Engineer: A phenylalanine sits in a proline-rich loop at this site on the target, an OB-fold domain-containing protein from an Actinomycetota bacterium.

The target sequence is MKTSDATHDRRPLEPPELVYLKGETRCHYTWSTGEVVGSFLGALRDHARILGAVCSGCGRVAVPPLSYCEECCSAMEDYREVGPRGVVMSWTRVAAGFPDAPLPAPFRYVLVKLAGADTSLLHLAPDDERVVVGATLHPEFRKVRRGAITDIKWFVPDESAEERTREQ

The starting minibinder is GNVAFLKNAEEFAKSMLIFFRMFGIEIELISEEEEDEEDEEEEEDEEEDDYIYMYVFRINGPYKMYLYFKKDGNFEMDVHH

Backbone model:
């Protein structure tokens, strides 16, 4: 048993996630995830696979992985592959570039609900009119990967019927 | 209801923080405001309130990113120096 609290008590001893979810001060929006983030990035680098963390208490699958579950504050110590396809939940268009932007403008940020995940992953997408709420996207992985979130270049809409016909 | 709607906005904002940090960009949420002021906005014209919630982040020094959560469930983003 990783922690004695996990067997009969669903809450960690100090559950800052629970306090945050109640709308209190959000001085720690993201929690320490060093080893968990390393596993996520390692899977991108080594296998072109996207992992979510699995809550030991409730089974919720979070992507990107977190150290603690947002719902029950139990440790998230197991991993599960998610996606690779996902559905656009929300998006925003970046019309003008800014220093250190991940892509030249215009482009989109997309919130993608990957198959098998209970949370959504924010990533990049081309400025393509097909990238709208409800659209299905798939990741385009870079050929050379470094263990970074940008090992996924971006998420792209699925091939259209016209594109499929042209490939013949 | 309203709580579920705002929770979707919160998910986008949280995801932005996570993404930027994984991208290697310093980012901090510095303010947020609920702007469901439909009653206030028709003074000028038909342009409904542009957003119902706003997040402001500081990114890599002097830049601020404004995320405006709109009634249609999407965000509008502006980055300023």
């Amino acid at each position: 048993m990783k922690t004695s609290d996990a067997t009969h008590d669903r809450r960690p001893l100090e559950p800052p996630e629970l306090v945050y979810l109640k709308g209190e001060t959000r001085c720690h929006y993201t929690w320490s995830t060093g080893e968990v983030v390393g596993s996520f990035l390692g899977a991108l680098r080594d296998h072109a696979r996207i992992l979510g963390a699995v809550c030991s208490g409730c089974g919720r699958v979070a992507v990107p992985p977190l150290s603690y579950c947002e719902e029950c504050c139990s440790a998230m110590e197991d991993y599960r592959e998610v996606g690779p396809r996902g559905v656009v939940m929300s998006w925003t268009r970046v019309a003008a570039g800014f220093p250190d932007a991940p892509l030249p403008a215009p482009f989109r940020y997309v919130l993608v609900k990957l198959a098998g995940a209970d949370t959504s992953l924010l990533h990049l997408a081309p400025d393509d009119e097909r990238v709208v709420v409800g659209a299905t996207l798939h990741p385009e992985f870079r050929k050379v990967r470094r263990g970074a979130i940008t090992d996924i270049k971006w998420f792209v809409p699925d091939e259209s019927a016209e594109e499929r016909t042209r490939e013949q | 209801g309203n709580v579920a709607f705002l929770k979707n906005a919160e998910e986008f904002a949280k995801s932005m923080l996570i993404f930027f940090r994984m991208f290697g960009i310093e980012i901090e949420l510095i303010s947020e405001e609920e702007e469901d002021e439909e009653d206030e906005e028709e003074e000028e014209d038909e342009e409904e309130d542009d957003y119902i919630y706003m997040y402001v982040f500081r990114i890599n020094g002097p830049y601020k990113m404004y995320l405006y959560f709109k009634k249609d469930g999407n965000f509008e983003m502006d980055v300023h120096h």

How do they meet?

Analyst: The binder's first helix lies along target L111, L122, Y109 and I149. Its strands reach target T92 and that phenylalanine, F98. Every structure and binding change here is computed, not measured.

Engineer: Each step makes swaps in the parent sequence, the best binder so far. Does N60Q leave predicted binding unchanged?

Analyst: No, it goes up, and N60Q is carried forward. In a binder loop, N60 hydrogen-bonds to target D100. Glutamine, one carbon longer, keeps that bond and also reaches F98. The pose shifts, bringing binder I25 against target F98 and P102 and binder Y63 against F98, while contacts with target W91 and V94 go. Better coverage of the loop probably explains the gain.

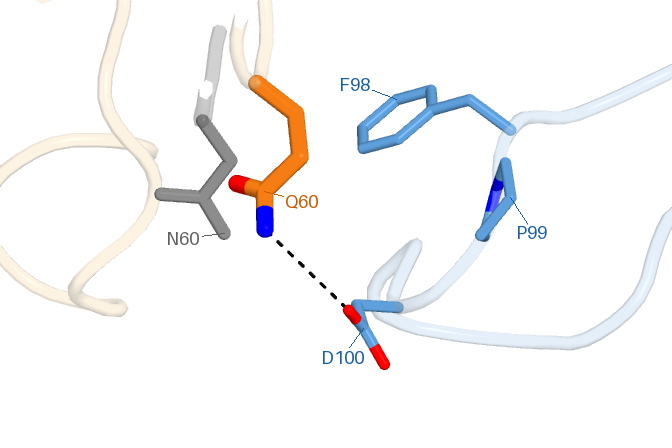
Binder swap N60Q near target F98, P99 and D100, with the old side chain gray, the new one orange and target residues blue. In every panel, a dashed line is a polar contact in that particular model; the discussion ignores those that don't recur across predictions.

Engineer: How would you tag the prediction for L67M: better, worse or tie?

Analyst: Far worse. L67, on the binder's third strand, only grazes target T92, yet methionine leaves the model without a reliable pose. So faint a contact doesn't explain that. The branched leucine may support the binder's own fold.

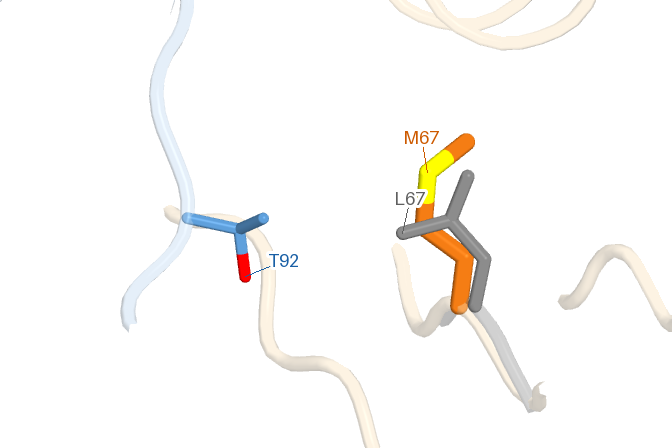
Binder swap L67M beside target T92.

Engineer: What is the expected affinity change for E10R with F20Y?

Analyst: A decrease. Both lie in the binder's first helix. E10 rests on target L21, near the like-charged E24. Arginine removes that repulsion but only brushes target L21 and K22. Binder F20 contacts target F98 and Y109, whereas tyrosine hydrogen-bonds to Y109 and loses F98. Binder I25 and Q60 lose their loop packing too. That may be the cost, but neither swap is isolated.

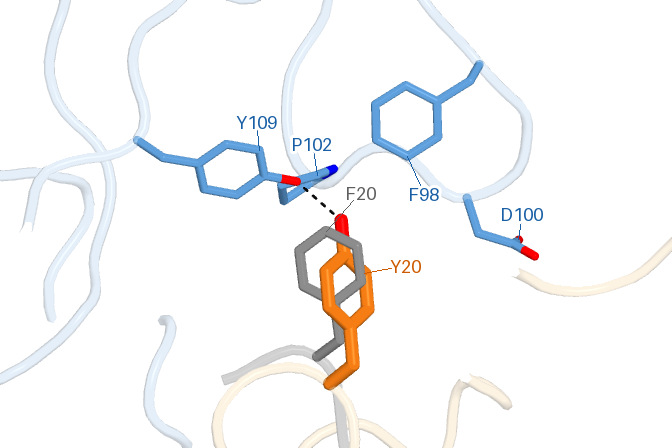
Binder swap F20Y with target F98, D100, P102 and Y109.

Engineer: Is the binder predicted to improve with Y63E?

Analyst: It appears not; binding worsens sharply. Y63, on the binder's third strand, lays its ring against target F98 and P99. With glutamate, no dependable arrangement emerges. Presumably a charged side chain cannot replace that broad aromatic surface.

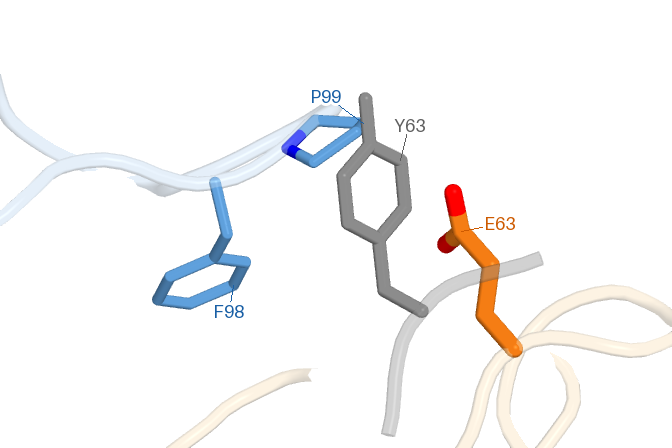
Binder swap Y63E beside target F98 and P99.

Engineer: Does Q60M leave modelled binding where it is?

Analyst: No, it falls a long way. Binder Q60 packs against target F98 and hydrogen-bonds to D100, while methionine, with no amide, merely skims P99 and D100. The binder shifts, and its I25 leaves target F98 and P102. New hydrogen bonds from binder N74 and F75 to target W91 apparently don't compensate.

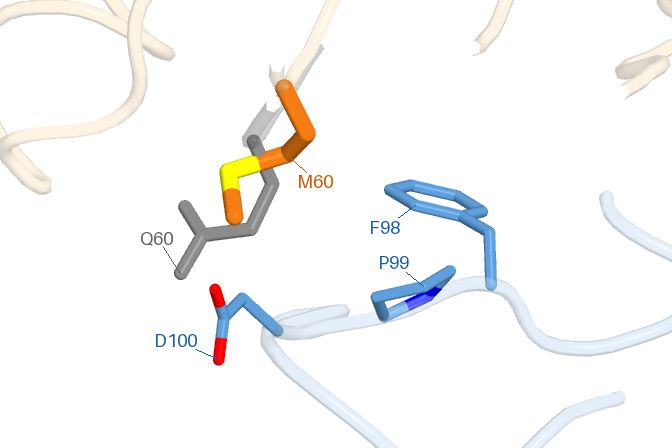
Binder swap Q60M with target F98, P99 and D100.

Engineer: Better, worse or tie for S15M, as predicted?

Analyst: Much worse. The small S15, in the binder's first helix, sits against target L122. Methionine might seem a natural partner for leucine, but the model finds no convincing complex. Perhaps this spot needs a polar group, though there are no new contacts to judge by.

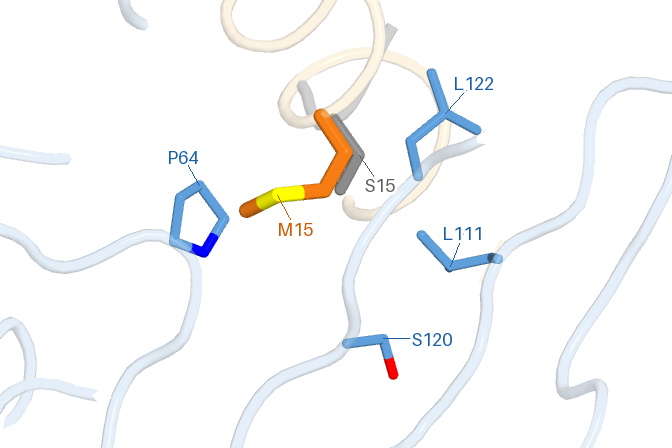
Binder swap S15M among target P64, L111, S120 and L122.

Engineer: What should E10P do to the computed affinity?

Analyst: Lower it greatly. Binder E10 loses its defined place against target L21, because the whole pose becomes uncertain. Proline lacks the backbone NH that a helix needs, so distortion of the binder's first helix is a likely cause.

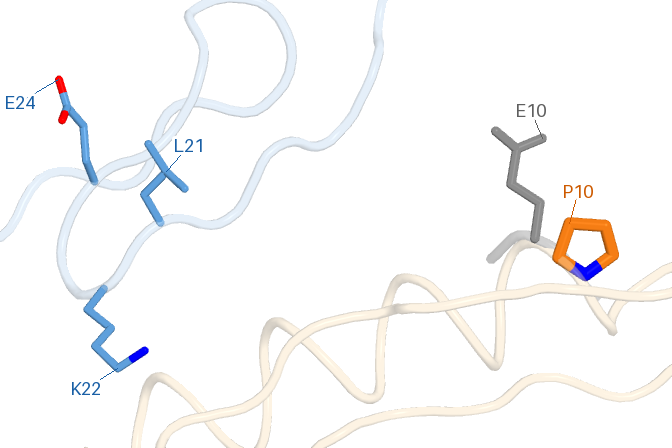
Binder swap E10P near target L21, K22 and E24.

Engineer: Do E11I and Y63K together improve the prediction?

Analyst: It appears not; binding worsens badly. In the binder's helix, E11 touches target L111 and hydrogen-bonds to the S120 backbone. Isoleucine keeps only the packing. Binder K63 forms a salt bridge with target D100 but gives up the tyrosine's hold on F98 and P99. The pose moves toward target W91, and binder F20 and I25 leave the loop. Either swap could be responsible, though trouble at 63 would fit Y63E.

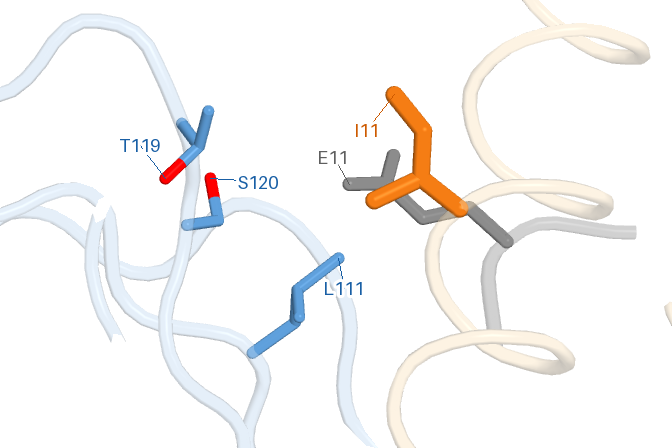
Binder swap E11I with target L111, T119 and S120.

Engineer: Is modelled binding unchanged by M22V?

Analyst: No, it drops steeply. From the binder's first helix, M22 extends into a hydrophobic patch of target F40, P64 and I149. The valine variant cannot be placed with confidence. Valine is probably too short to span that patch, and its branching suits a helix poorly.

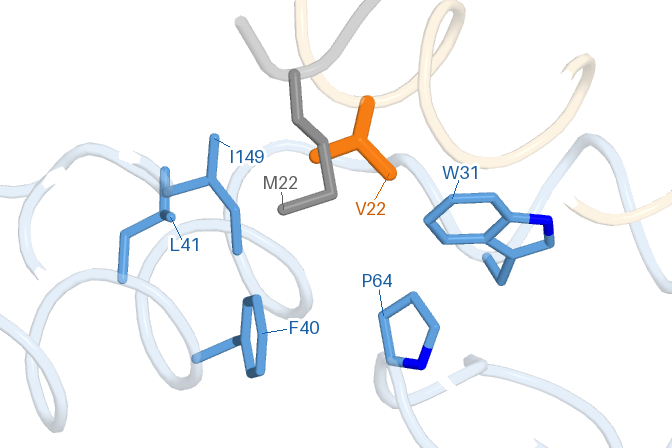
Binder swap M22V among target W31, F40, L41, P64 and I149.

Engineer: Which tag does the model give S15Q with F75V?

Analyst: Better, and both join the parent sequence. Binder S15 touches target L122, while glutamine adds L111 and S120 and hydrogen-bonds to the S120 backbone. On the binder's fourth strand, F75 rests on target S90. Valine, a good strand former, instead sits against T92 with a backbone hydrogen bond. Binder Q60 loses its bond to target D100. Neither swap earns sole credit, but since a long side chain fits at 15 here, methionine's problem may be its lack of an amide.

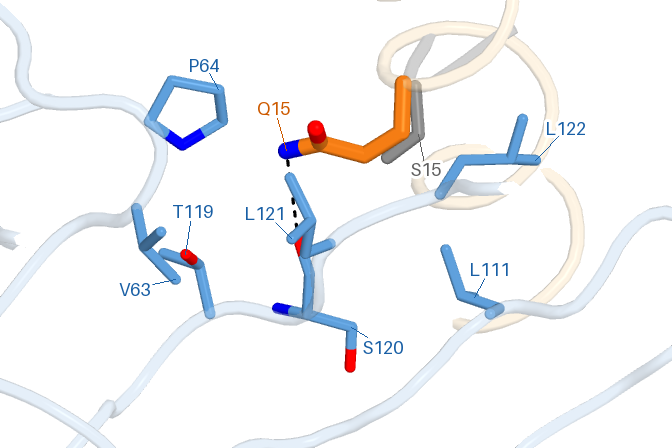
Binder swap S15Q with target residues including L111, S120 and L122.

Engineer: What affinity change is expected from F12P with Y63N?

Analyst: A large decrease. Binder F12 nestles among target S90, W91, T92, L111 and L122, and binder Y63 covers target F98 and P99. The variant has no trustworthy pose. It loses both rings and puts a proline in the helix, so there are several plausible causes that this step cannot separate.

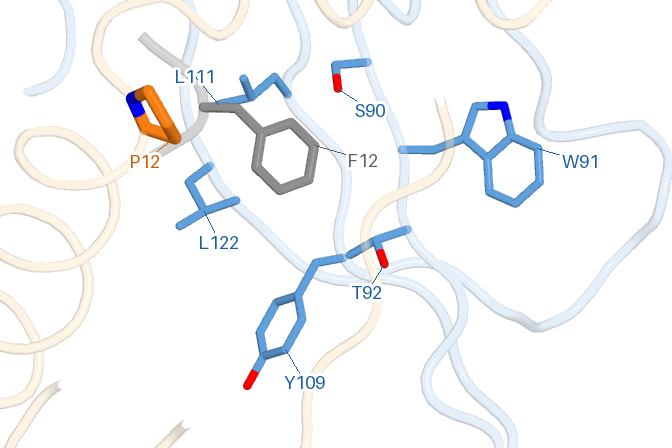
Binder swap F12P among target S90, W91, T92, Y109, L111 and L122.

Engineer: Is the binder improved in the model by K14R with I25L?

Analyst: It appears not; little changes, and the parent sequence stays. In the binder's helix, arginine keeps lysine's salt bridge to target E70 but loses packing on V19, L21 and E70. In a binder loop, leucine at 25 trades target F98 and P102 for D100. Binder Q60 regains its D100 bond, while binder Q60 and Y63 lose target F98 and binder F20 loses Y109. The contacts don't show why these losses cost so little.

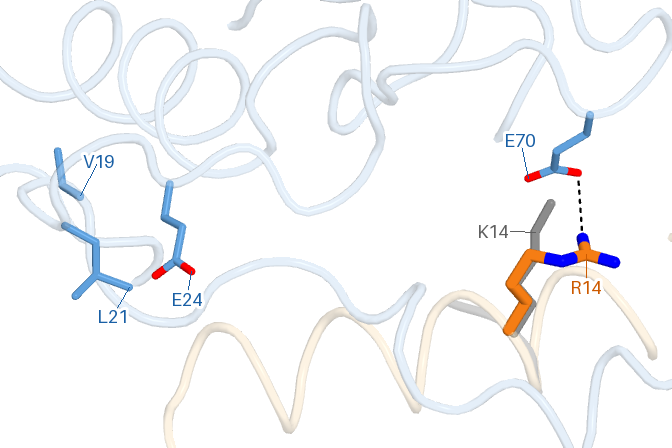
Binder swap K14R near target V19, L21, E24 and E70.

Engineer: Do A13L and F20L leave predicted binding unchanged?

Analyst: No, it goes far down, and the pose shifts. In the binder's helix, A13 lightly touches target L21, and leucine there finds no lasting partner. Binder L20 keeps target Y109 but loses F98. That echoes the step containing F20Y, suggesting that phenylalanine bridges these rings best, although both steps include another swap.

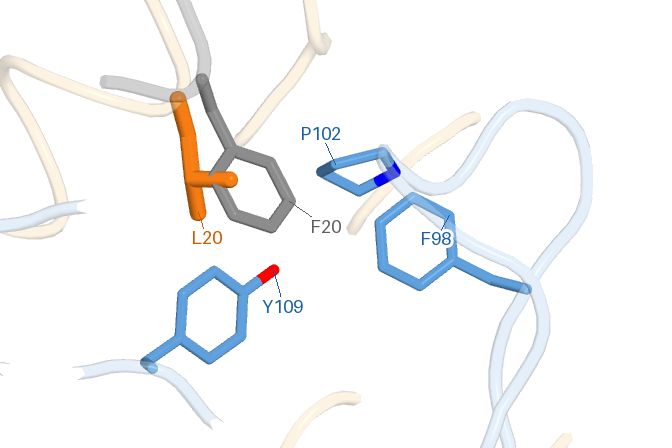
Binder swap F20L with target F98, P102 and Y109.

Engineer: How do you tag the N8I prediction?

Analyst: Better, so N8I is kept. Early in the binder's helix, N8 just brushes target M89 and L111. Isoleucine adds S90, still lightly, and the pose shifts, taking binder Q60 off target F98. A nonpolar side chain may suit the neighboring methionine and leucine, but such faint contacts explain little.

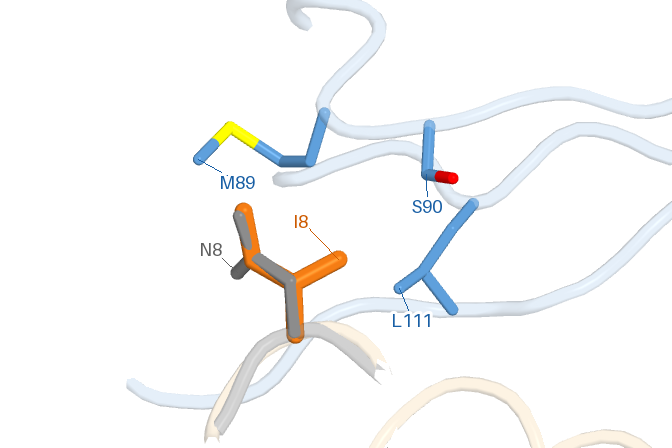
Binder swap N8I beside target M89, S90 and L111.

Engineer: What is the expected affinity change for K14R alone?

Analyst: None to speak of, so K14 stays. Both side chains form the salt bridge with target E70. Arginine also packs against it, and a shift returns binder Q60 to target F98. Either positive residue seems to serve.

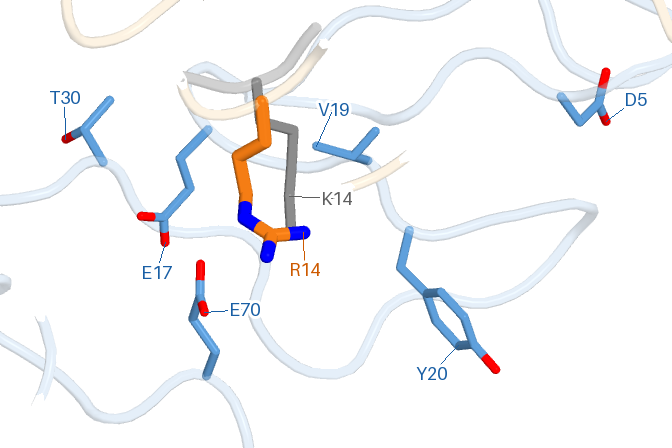
Binder swap K14R with target residues including V19, Y20 and E70.

Engineer: Does I18F improve the binder's predicted affinity?

Analyst: It appears not; binding worsens. Both residues reach target P64 from the binder's helix, but with phenylalanine the pose moves. Binder M22 loses target F40 and P64, and binder Q15 loses its packing on S120, while binder I25 gains D100. The bulkier ring probably pushes its neighbors out of place.

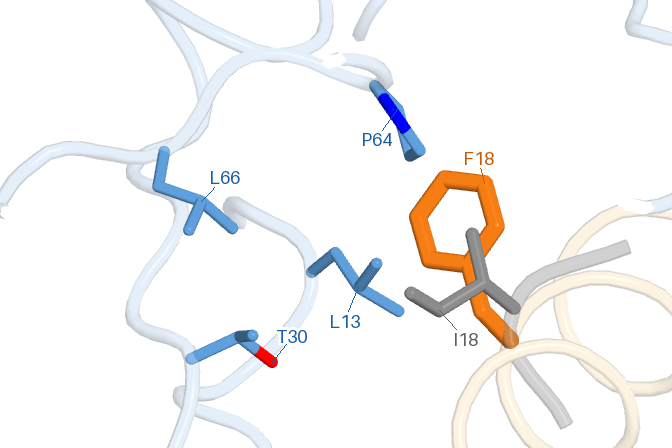
Binder swap I18F near target L13, T30, P64 and L66.

Engineer: Does I8G leave computed binding unchanged?

Analyst: No, it goes down. Glycine at binder position 8 gives up isoleucine's light contacts with target M89, S90 and L111. The pose shifts, and binder M22 picks up target L41. The lost nonpolar surface may matter, as may glycine's tendency to loosen a helix.

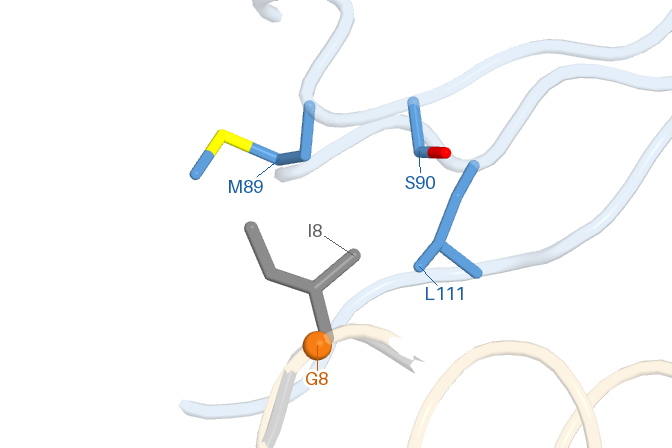
Binder swap I8G beside target M89, S90 and L111.

Engineer: Which design is best overall?

Analyst: The one carrying N8I, S15Q, N60Q and F75V. It is predicted to bind far better than the start, with a confidently modelled interface.

Its sequence is GNVAFLKIAEEFAKQMLIFFRMFGIEIELISEEEEDEEDEEEEEDEEEDDYIYMYVFRIQGPYKMYLYFKKDGNVEMDVHH

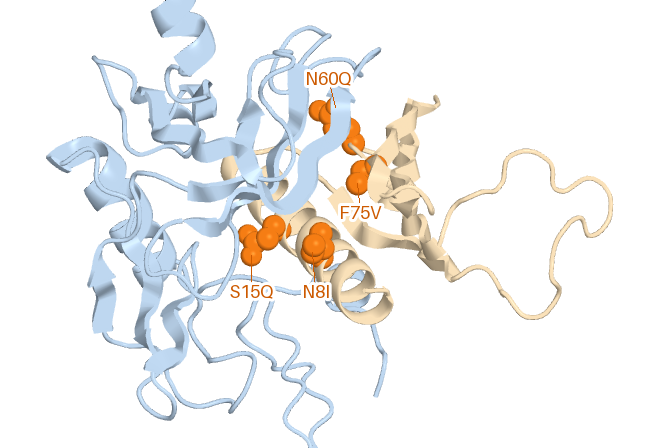
The final complex, with the target pale blue, the binder pale orange and side chains that differ from the start as orange spheres.

Engineer: So what does this target want from a binder?

Analyst: The predictions favor a helix with a broad hydrophobic face. Binder F12, M16 and F19 surround target L122, F19 and F23 reach I149, and the long M22 spans V37, F40, P64 and I149. Binder M16, F19 and F23 are never varied, so their case rests on contacts alone. Isoleucine is favored at binder positions 8 and 18.

Polar groups belong where they have partners: binder E11 and Q15 at the target S120 backbone, and lysine or arginine at 14 opposite target E70. Around target F98, the predictions favor the binder's aromatic F20 and Y63, with glutamine at 60 nearby. Binder V75, which arrives together with Q15, bonds to target T92 through its backbone.

They disfavor proline or glycine at the helix positions tried, extra bulk at binder 18, a short side chain at 22, and methionine at 15, 60 or 67. Every variant that gives up the ring at 20 for leucine, or the ring at 63 for a polar or charged residue, is also predicted to bind far worse, even when it gains a salt bridge.